# Nanobody edits at the surface of RelE

The target was the addiction module toxin RelE from Bdellovibrionales.

Target sequence: MRRIFIYSPLILKRLAEFAEPEDKARQIENELLNNPESGDVVPATGGVRKFRLPDEGRGKGKRGGIRVFFLDLPHVEKIHLLYLLRKGESTDLAADEKKLLRDLVLILKRESKP

Starting nanobody, numbered sequentially along the chain: QVQLQESGGGLVQAGGSLRLSCAASGNIDRFLFMGWYRQAPGKEREFVAGIIRDGTLYADSVKGRFTISRDNAKNTVYLQMNSLKPEDTAVYYCAALEEETLRAYWGQGTQVTVSS

All structures and outcomes here were computed, and none was measured by experiment.

## The CDR2 and CDR3 contacts

The first candidate introduced I52E into the binder and was predicted to improve binding. In CDR2, Glu52 lay against the target's helical Leu104 and Ile107, just as isoleucine had. A glutamate's methylenes can cover hydrophobic surface, but the unchanged contacts did not explain the gain. This design became the running best.

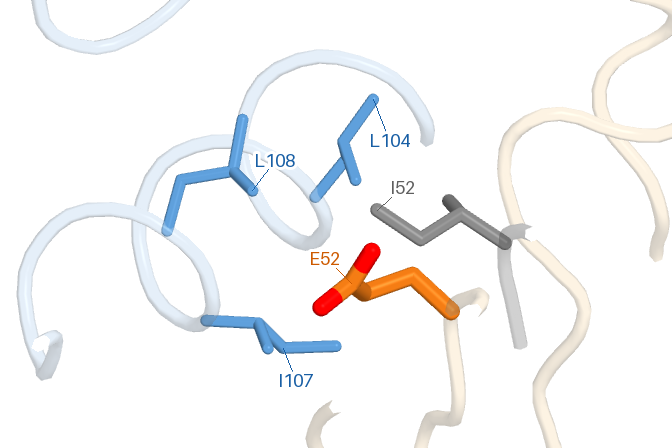
I52E beside target Leu104, Ile107 and Leu108, with the old side chain gray, the new one orange and the target's residues blue. Here and below, any dashes link polar atoms that lie close in one sampled model; the text goes by what most predictions agree on, which may be fewer bonds.

Predicted binding after E99I, in CDR3, was weaker. The binder's Glu99 had rested on target Leu10 and hydrogen-bonded to its backbone. Isoleucine kept the packing and reached target Tyr83, but its side chain could not make that bond, which may have outweighed the added contact. Glu99 stayed.

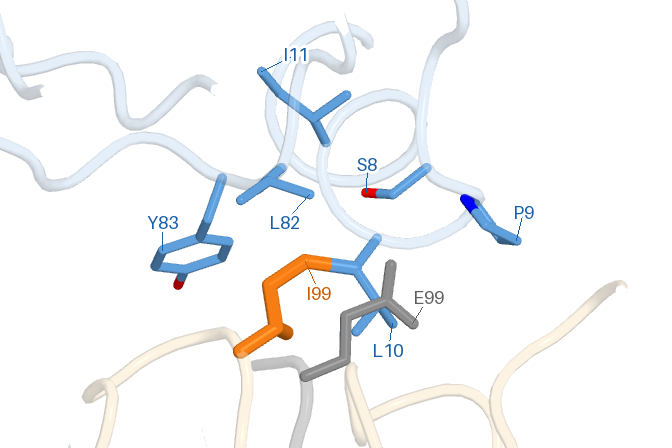
E99I near target Pro9, Leu10 and Tyr83.

The affinity of the candidate with L97F and E100N was estimated to be far lower than that of the running best. The binder's Leu97 had nestled against target Glu97, Leu100 and Leu101, while its Glu100 touched target Leu10 and made a backbone hydrogen bond to Tyr83. The variant could not be placed reliably, so crowding by the phenyl ring was only a possibility, and neither edit could be singled out.

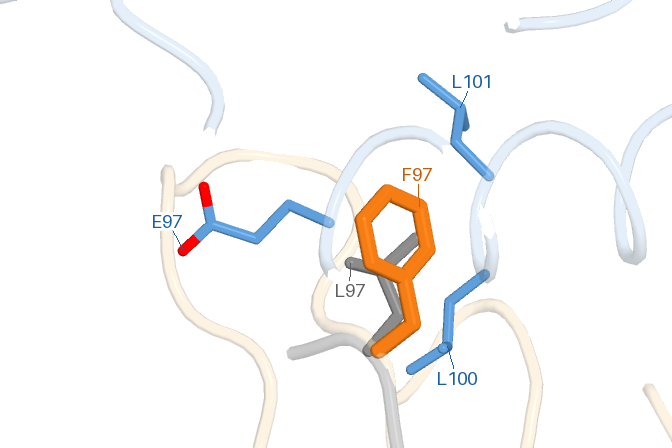
L97F laid onto the earlier design's pose, with target Glu97, Leu100 and Leu101.

With T56M and L102K made, the binder was expected to bind far worse. Its Thr56 had only grazed target Ile107, whereas its Leu102 sat against target Tyr83 and Leu93. No dependable pose emerged. Putting a charge on that hydrophobic patch seemed the likelier cost, though the edits were not separated.

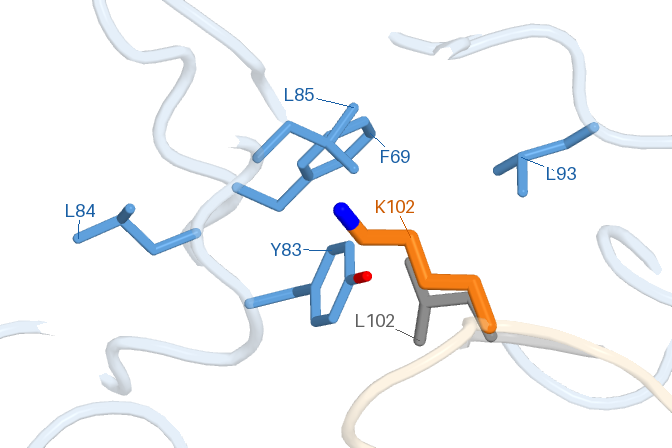
L102K superimposed on the earlier design's pose, near target Phe69, Tyr83 and Leu93.

## Facing the target's C-terminal helix

For F33L with L102I, the call was that predicted binding went down. In CDR1, Phe33 had spanned target Leu100, Asp103, Leu104 and Ile107, and the smaller leucine no longer reached Ile107. The binder's Ile102 retained target Tyr83 and Leu93, while its Leu57 lost target Arg110. Reduced coverage of the helix was a plausible cause, although altered branching at position 102 could also have mattered.

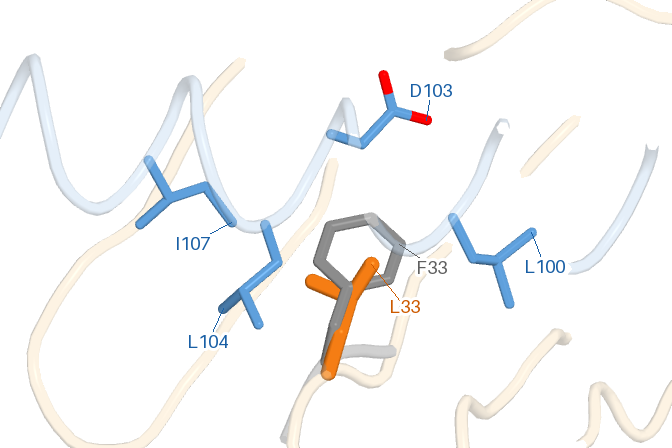
F33L against target Leu100, Asp103, Leu104 and Ile107.

Introducing G50R was predicted to weaken binding greatly. Gly50, at the base of CDR2, had been in marginal contact with target Ile107, and the arginine variant had no trustworthy placement. There may have been no room for a long, charged side chain.

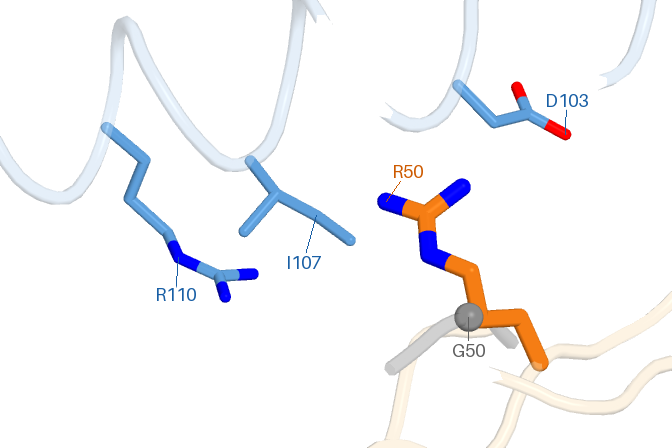
G50R with target Asp103, Ile107 and Arg110.

Modelled binding after G50F was also much weaker, again without a reliable pose. Since a charged and an aromatic replacement fared alike, bulk was the simplest inference: glycine probably left space for the target helix to approach. The binder kept Gly50.

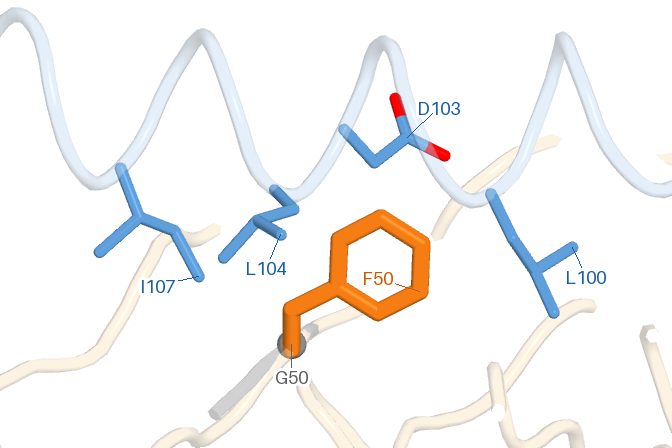
G50F laid onto the earlier design's pose, beside target Leu100, Asp103, Leu104 and Ile107.

## The CDR2 rim and the CDR3 loop

The candidate carrying R53S and G55S had a lower estimated affinity than the running best. Neither arginine nor serine at binder position 53 held a steady contact. Where Gly55 had brushed target Ile107, Ser55 touched and hydrogen-bonded to target Glu111. The binder's Glu100 also gained a salt bridge to target Lys13, but its Glu52 now lay close to Glu111, and repulsion between those carboxylates may have outweighed the gains.

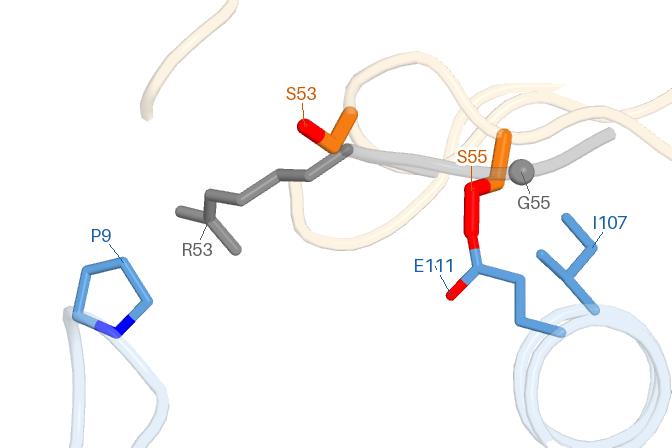
G55S and R53S with target Pro9, Ile107 and Glu111.

Once R53Y and E100Q were made, the binder was predicted to bind much worse. Its Arg53 had lacked a stable partner, and its Glu100 had met target Leu10 and Tyr83; the new contacts were too uncertain to read. Both candidates that neutralized Glu100 fell sharply, suggesting that its charge suited the nearby target Lys13 and Arg14, but each carried a second edit.

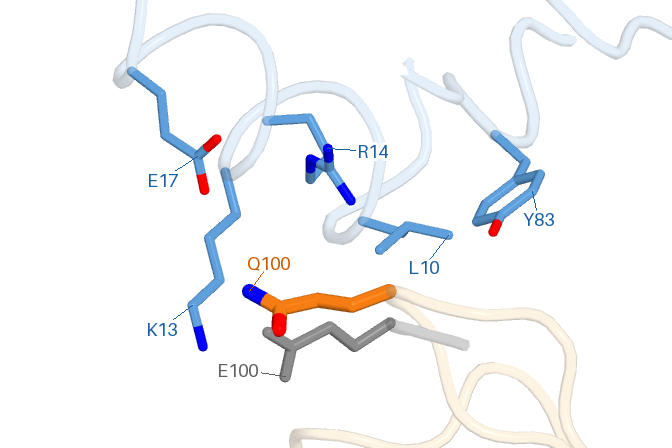
E100Q among target Leu10, Lys13, Arg14 and Tyr83.

For G55S alone, the computed call was that binding went down. The binder's Ser55 again hydrogen-bonded to target Glu111, and its Glu52 again came near that same acid. Serine was thus enough to impose a cost, perhaps through this repulsion or through the loss of glycine's backbone freedom.

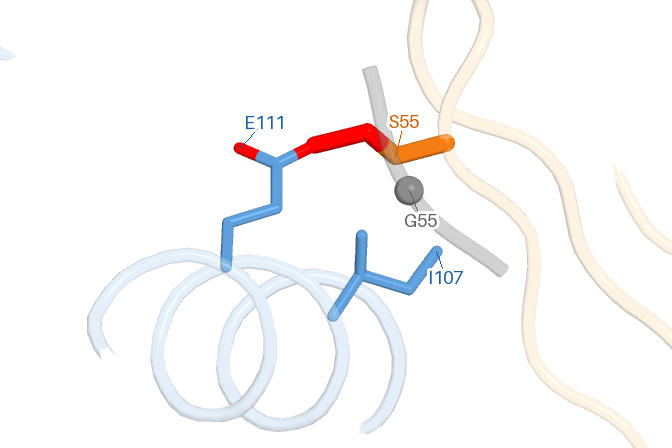
G55S beside target Ile107 and Glu111.

Introducing T56I and L102P was expected to weaken binding. The binder's Ile56 remained peripheral, skimming target Ile107 and Glu111, and its Pro102 kept leucine's partners, target Tyr83 and Leu93. Elsewhere, binder Leu32 traded target Leu104 for Leu10, binder Arg53 reached target Pro9, binder Glu52 approached target Glu111, and binder Arg103 lost its salt bridge to target Glu97. Proline might have reshaped CDR3, but its effect was not isolated.

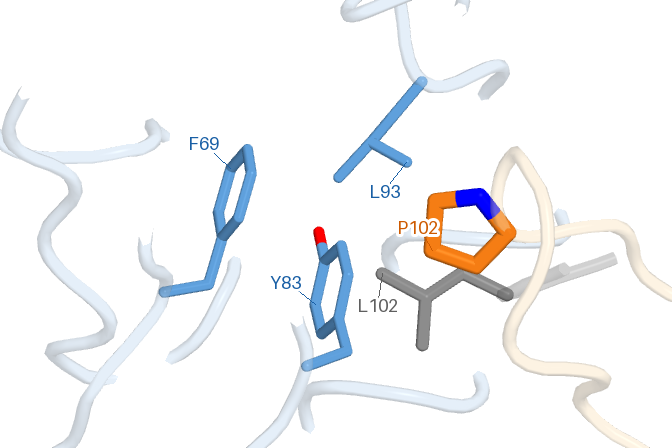
L102P with target Phe69, Tyr83 and Leu93.

## The hydrophobic center

Predicted binding after L97I with L102F was far weaker. The two binder leucines had covered the target's Glu97, Leu100 and Leu101 and its Tyr83 and Leu93, respectively. Their replacements gave no credible pose. Both edits preserved hydrophobicity, so shape probably mattered at one site or both.

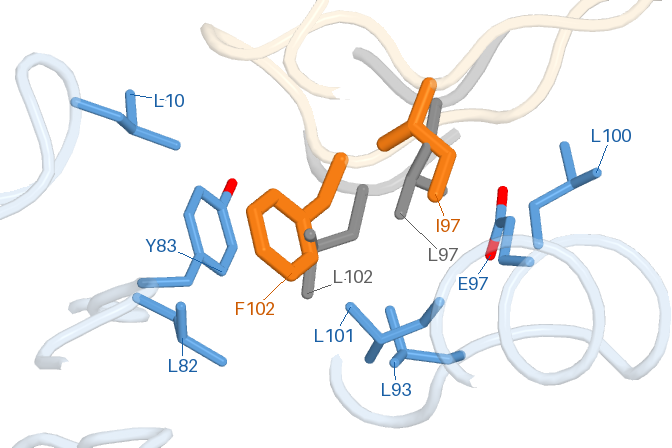
L102F and L97I near target Tyr83, Leu93, Leu100 and Leu101.

The L97W variant's affinity was estimated to be far below that of the running best. It too could not be placed with confidence, and here a single edit was responsible. The indole was presumably too large for leucine's seat against target Glu97, Leu100 and Leu101.

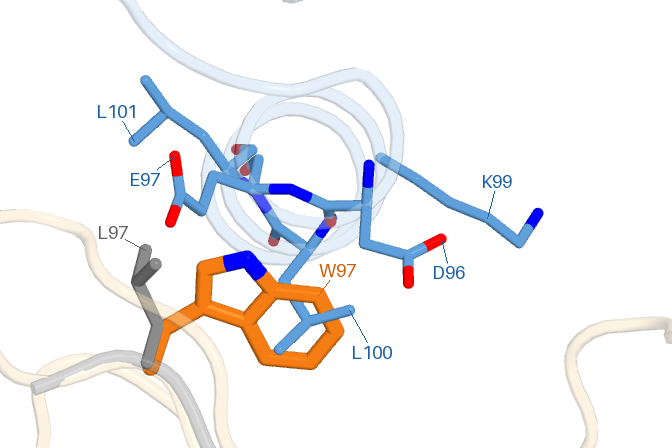
L97W overlaid on the earlier design's pose, with target Glu97, Leu100 and Leu101.

With F33Y made, the binder was predicted to bind about equally well. Tyrosine preserved phenylalanine's contacts with target Leu100, Asp103, Leu104 and Ile107, the last of which leucine had missed. The ring seemed to be the useful feature, with the hydroxyl adding nothing evident, and Phe33 stayed.

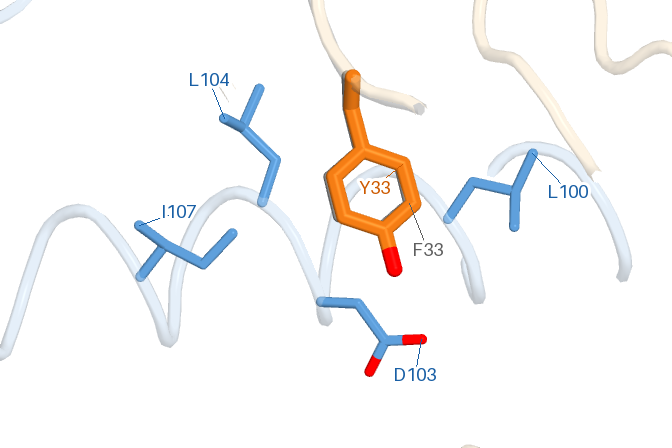
F33Y against target Leu100, Asp103, Leu104 and Ile107.

## Around the target's N-terminal segment and Glu89 loop

For E52Y with T101L, the call was that predicted binding went sharply up. The binder's Tyr52 kept target Leu104, gave up Ile107 and gained Ser8, Pro9 and Leu108, bridging the target's N-terminal segment and C-terminal helix. In CDR3, Thr101 had scarcely met target Tyr83, whereas Leu101 made backbone hydrogen bonds to target Tyr83 and Thr91 and leaned on Glu89.

The binder also gained packing from Leu32 to target Leu10 and from Arg53 to target Pro9, plus a backbone hydrogen bond from Gly55 to target Glu111, while its Leu57 lost target Arg110. Broader aromatic packing, removal of an acid near Glu111 and a better seated CDR3 could all have contributed, so neither edit earned sole credit. Both were carried into the new running best.

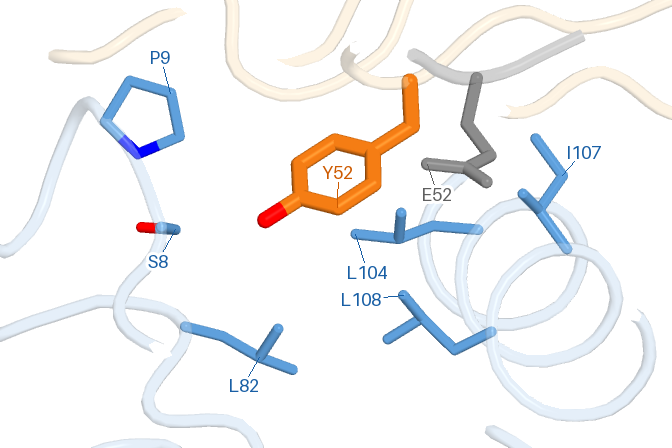
E52Y among target Ser8, Pro9, Leu104 and Leu108.

Introducing R53Y into that design was predicted to weaken binding. Tyrosine touched target Pro9 as arginine had, but the neighboring binder Tyr52 lost target Ser8 and Pro9, as though the adjacent rings competed for that surface. The binder's Glu100 regained a backbone hydrogen bond to target Tyr83 but lost a salt bridge to Arg14.

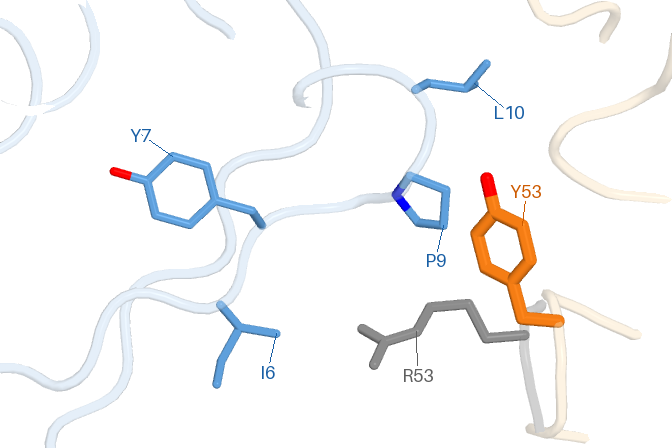
R53Y beside target Ile6, Tyr7, Pro9 and Leu10.

Computed binding after R53Y with A104S was weaker than for the running best. In CDR3, Ser104 kept alanine's contacts with target Asp96 and Glu97 and added a hydrogen bond to Glu97. However, with Tyr53 on target Pro9, the binder's Tyr52 again lost Ser8 and Pro9, and the extra bond apparently did not compensate.

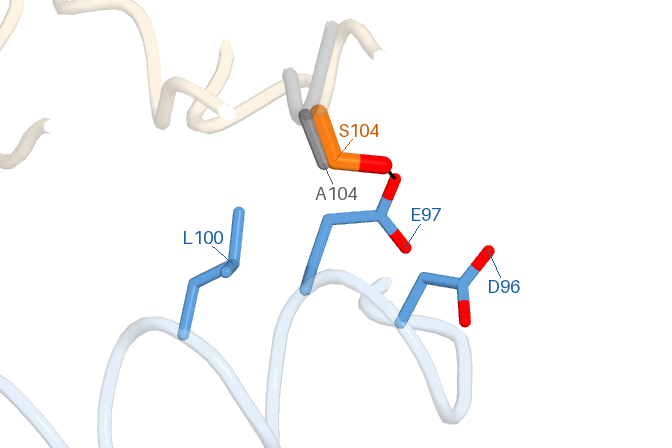
A104S with target Asp96, Glu97 and Leu100.

The candidate combining R53Y and G55S was estimated to have lower affinity than the running best. The binder's Ser55 replaced glycine's backbone bond to target Glu111 with a side-chain bond and packing. Its Tyr53 lay on target Pro9, and its Tyr52 once more let go of Ser8 and Pro9, supporting the idea that this contact mattered.

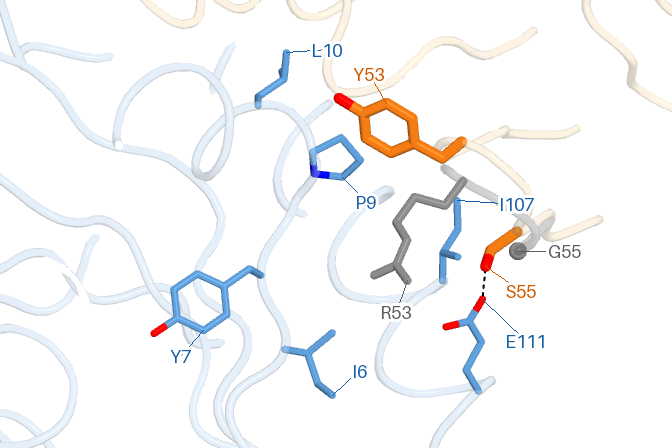
R53Y and G55S near target Tyr7, Pro9, Ile107 and Glu111.

With R30S made in CDR1, the binder was expected to bind worse. Both arginine and serine only skimmed target Leu10, so the local contacts offered no explanation. The binder's Glu100 gained backbone hydrogen bonds to target Arg14 and Tyr83, but its Tyr52 slipped off target Pro9, suggesting an indirect effect. Arg30 stayed.

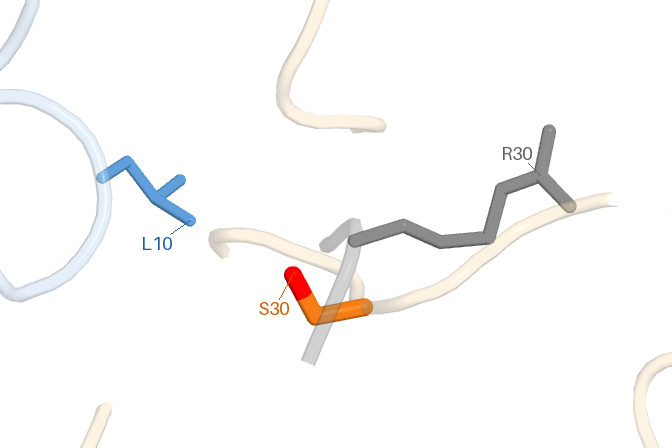
R30S beside target Leu10.

## The whole interface

The best design overall was the candidate that added E52Y and T101L, and it differed from the start by I52Y and T101L. Its predicted binding was far better than the starting nanobody's, with moderate confidence in the modelled interface.

Final sequence: QVQLQESGGGLVQAGGSLRLSCAASGNIDRFLFMGWYRQAPGKEREFVAGIYRDGTLYADSVKGRFTISRDNAKNTVYLQMNSLKPEDTAVYYCAALEEELLRAYWGQGTQVTVSS

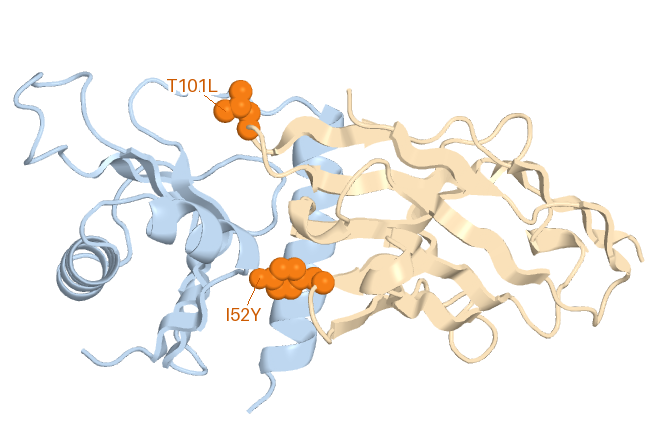
The final complex, with the target pale blue, the binder pale orange and the side chains that differ from the start as orange spheres.

The predictions favored a binder that covered RelE's C-terminal helix with closely fitted hydrophobic side chains: an aromatic ring at position 33 and leucine at 97, with glycine at 50 and a leucine at 102 against target Tyr83. The binder's framework Tyr37 and Trp106, never edited, added packing and hydrogen bonds to target Asp103 and Asp96, respectively. Around that center, the favored pairing was binder Tyr52, reaching target Ser8 and Pro9, with binder Leu101 along target Tyr83, Glu89 and Thr91. Glutamates at binder positions 99 and 100 complemented target Lys13 and Arg14.

The predictions argued against bulk at binder positions 50 and 97, serine at 30 or 55, isoleucine at 99, and tyrosine at 53 beside Tyr52. Replacing Glu100 or Leu102 also looked unfavorable, though only paired edits tested this. An added hydrogen bond at the rim did not by itself signal better predicted binding.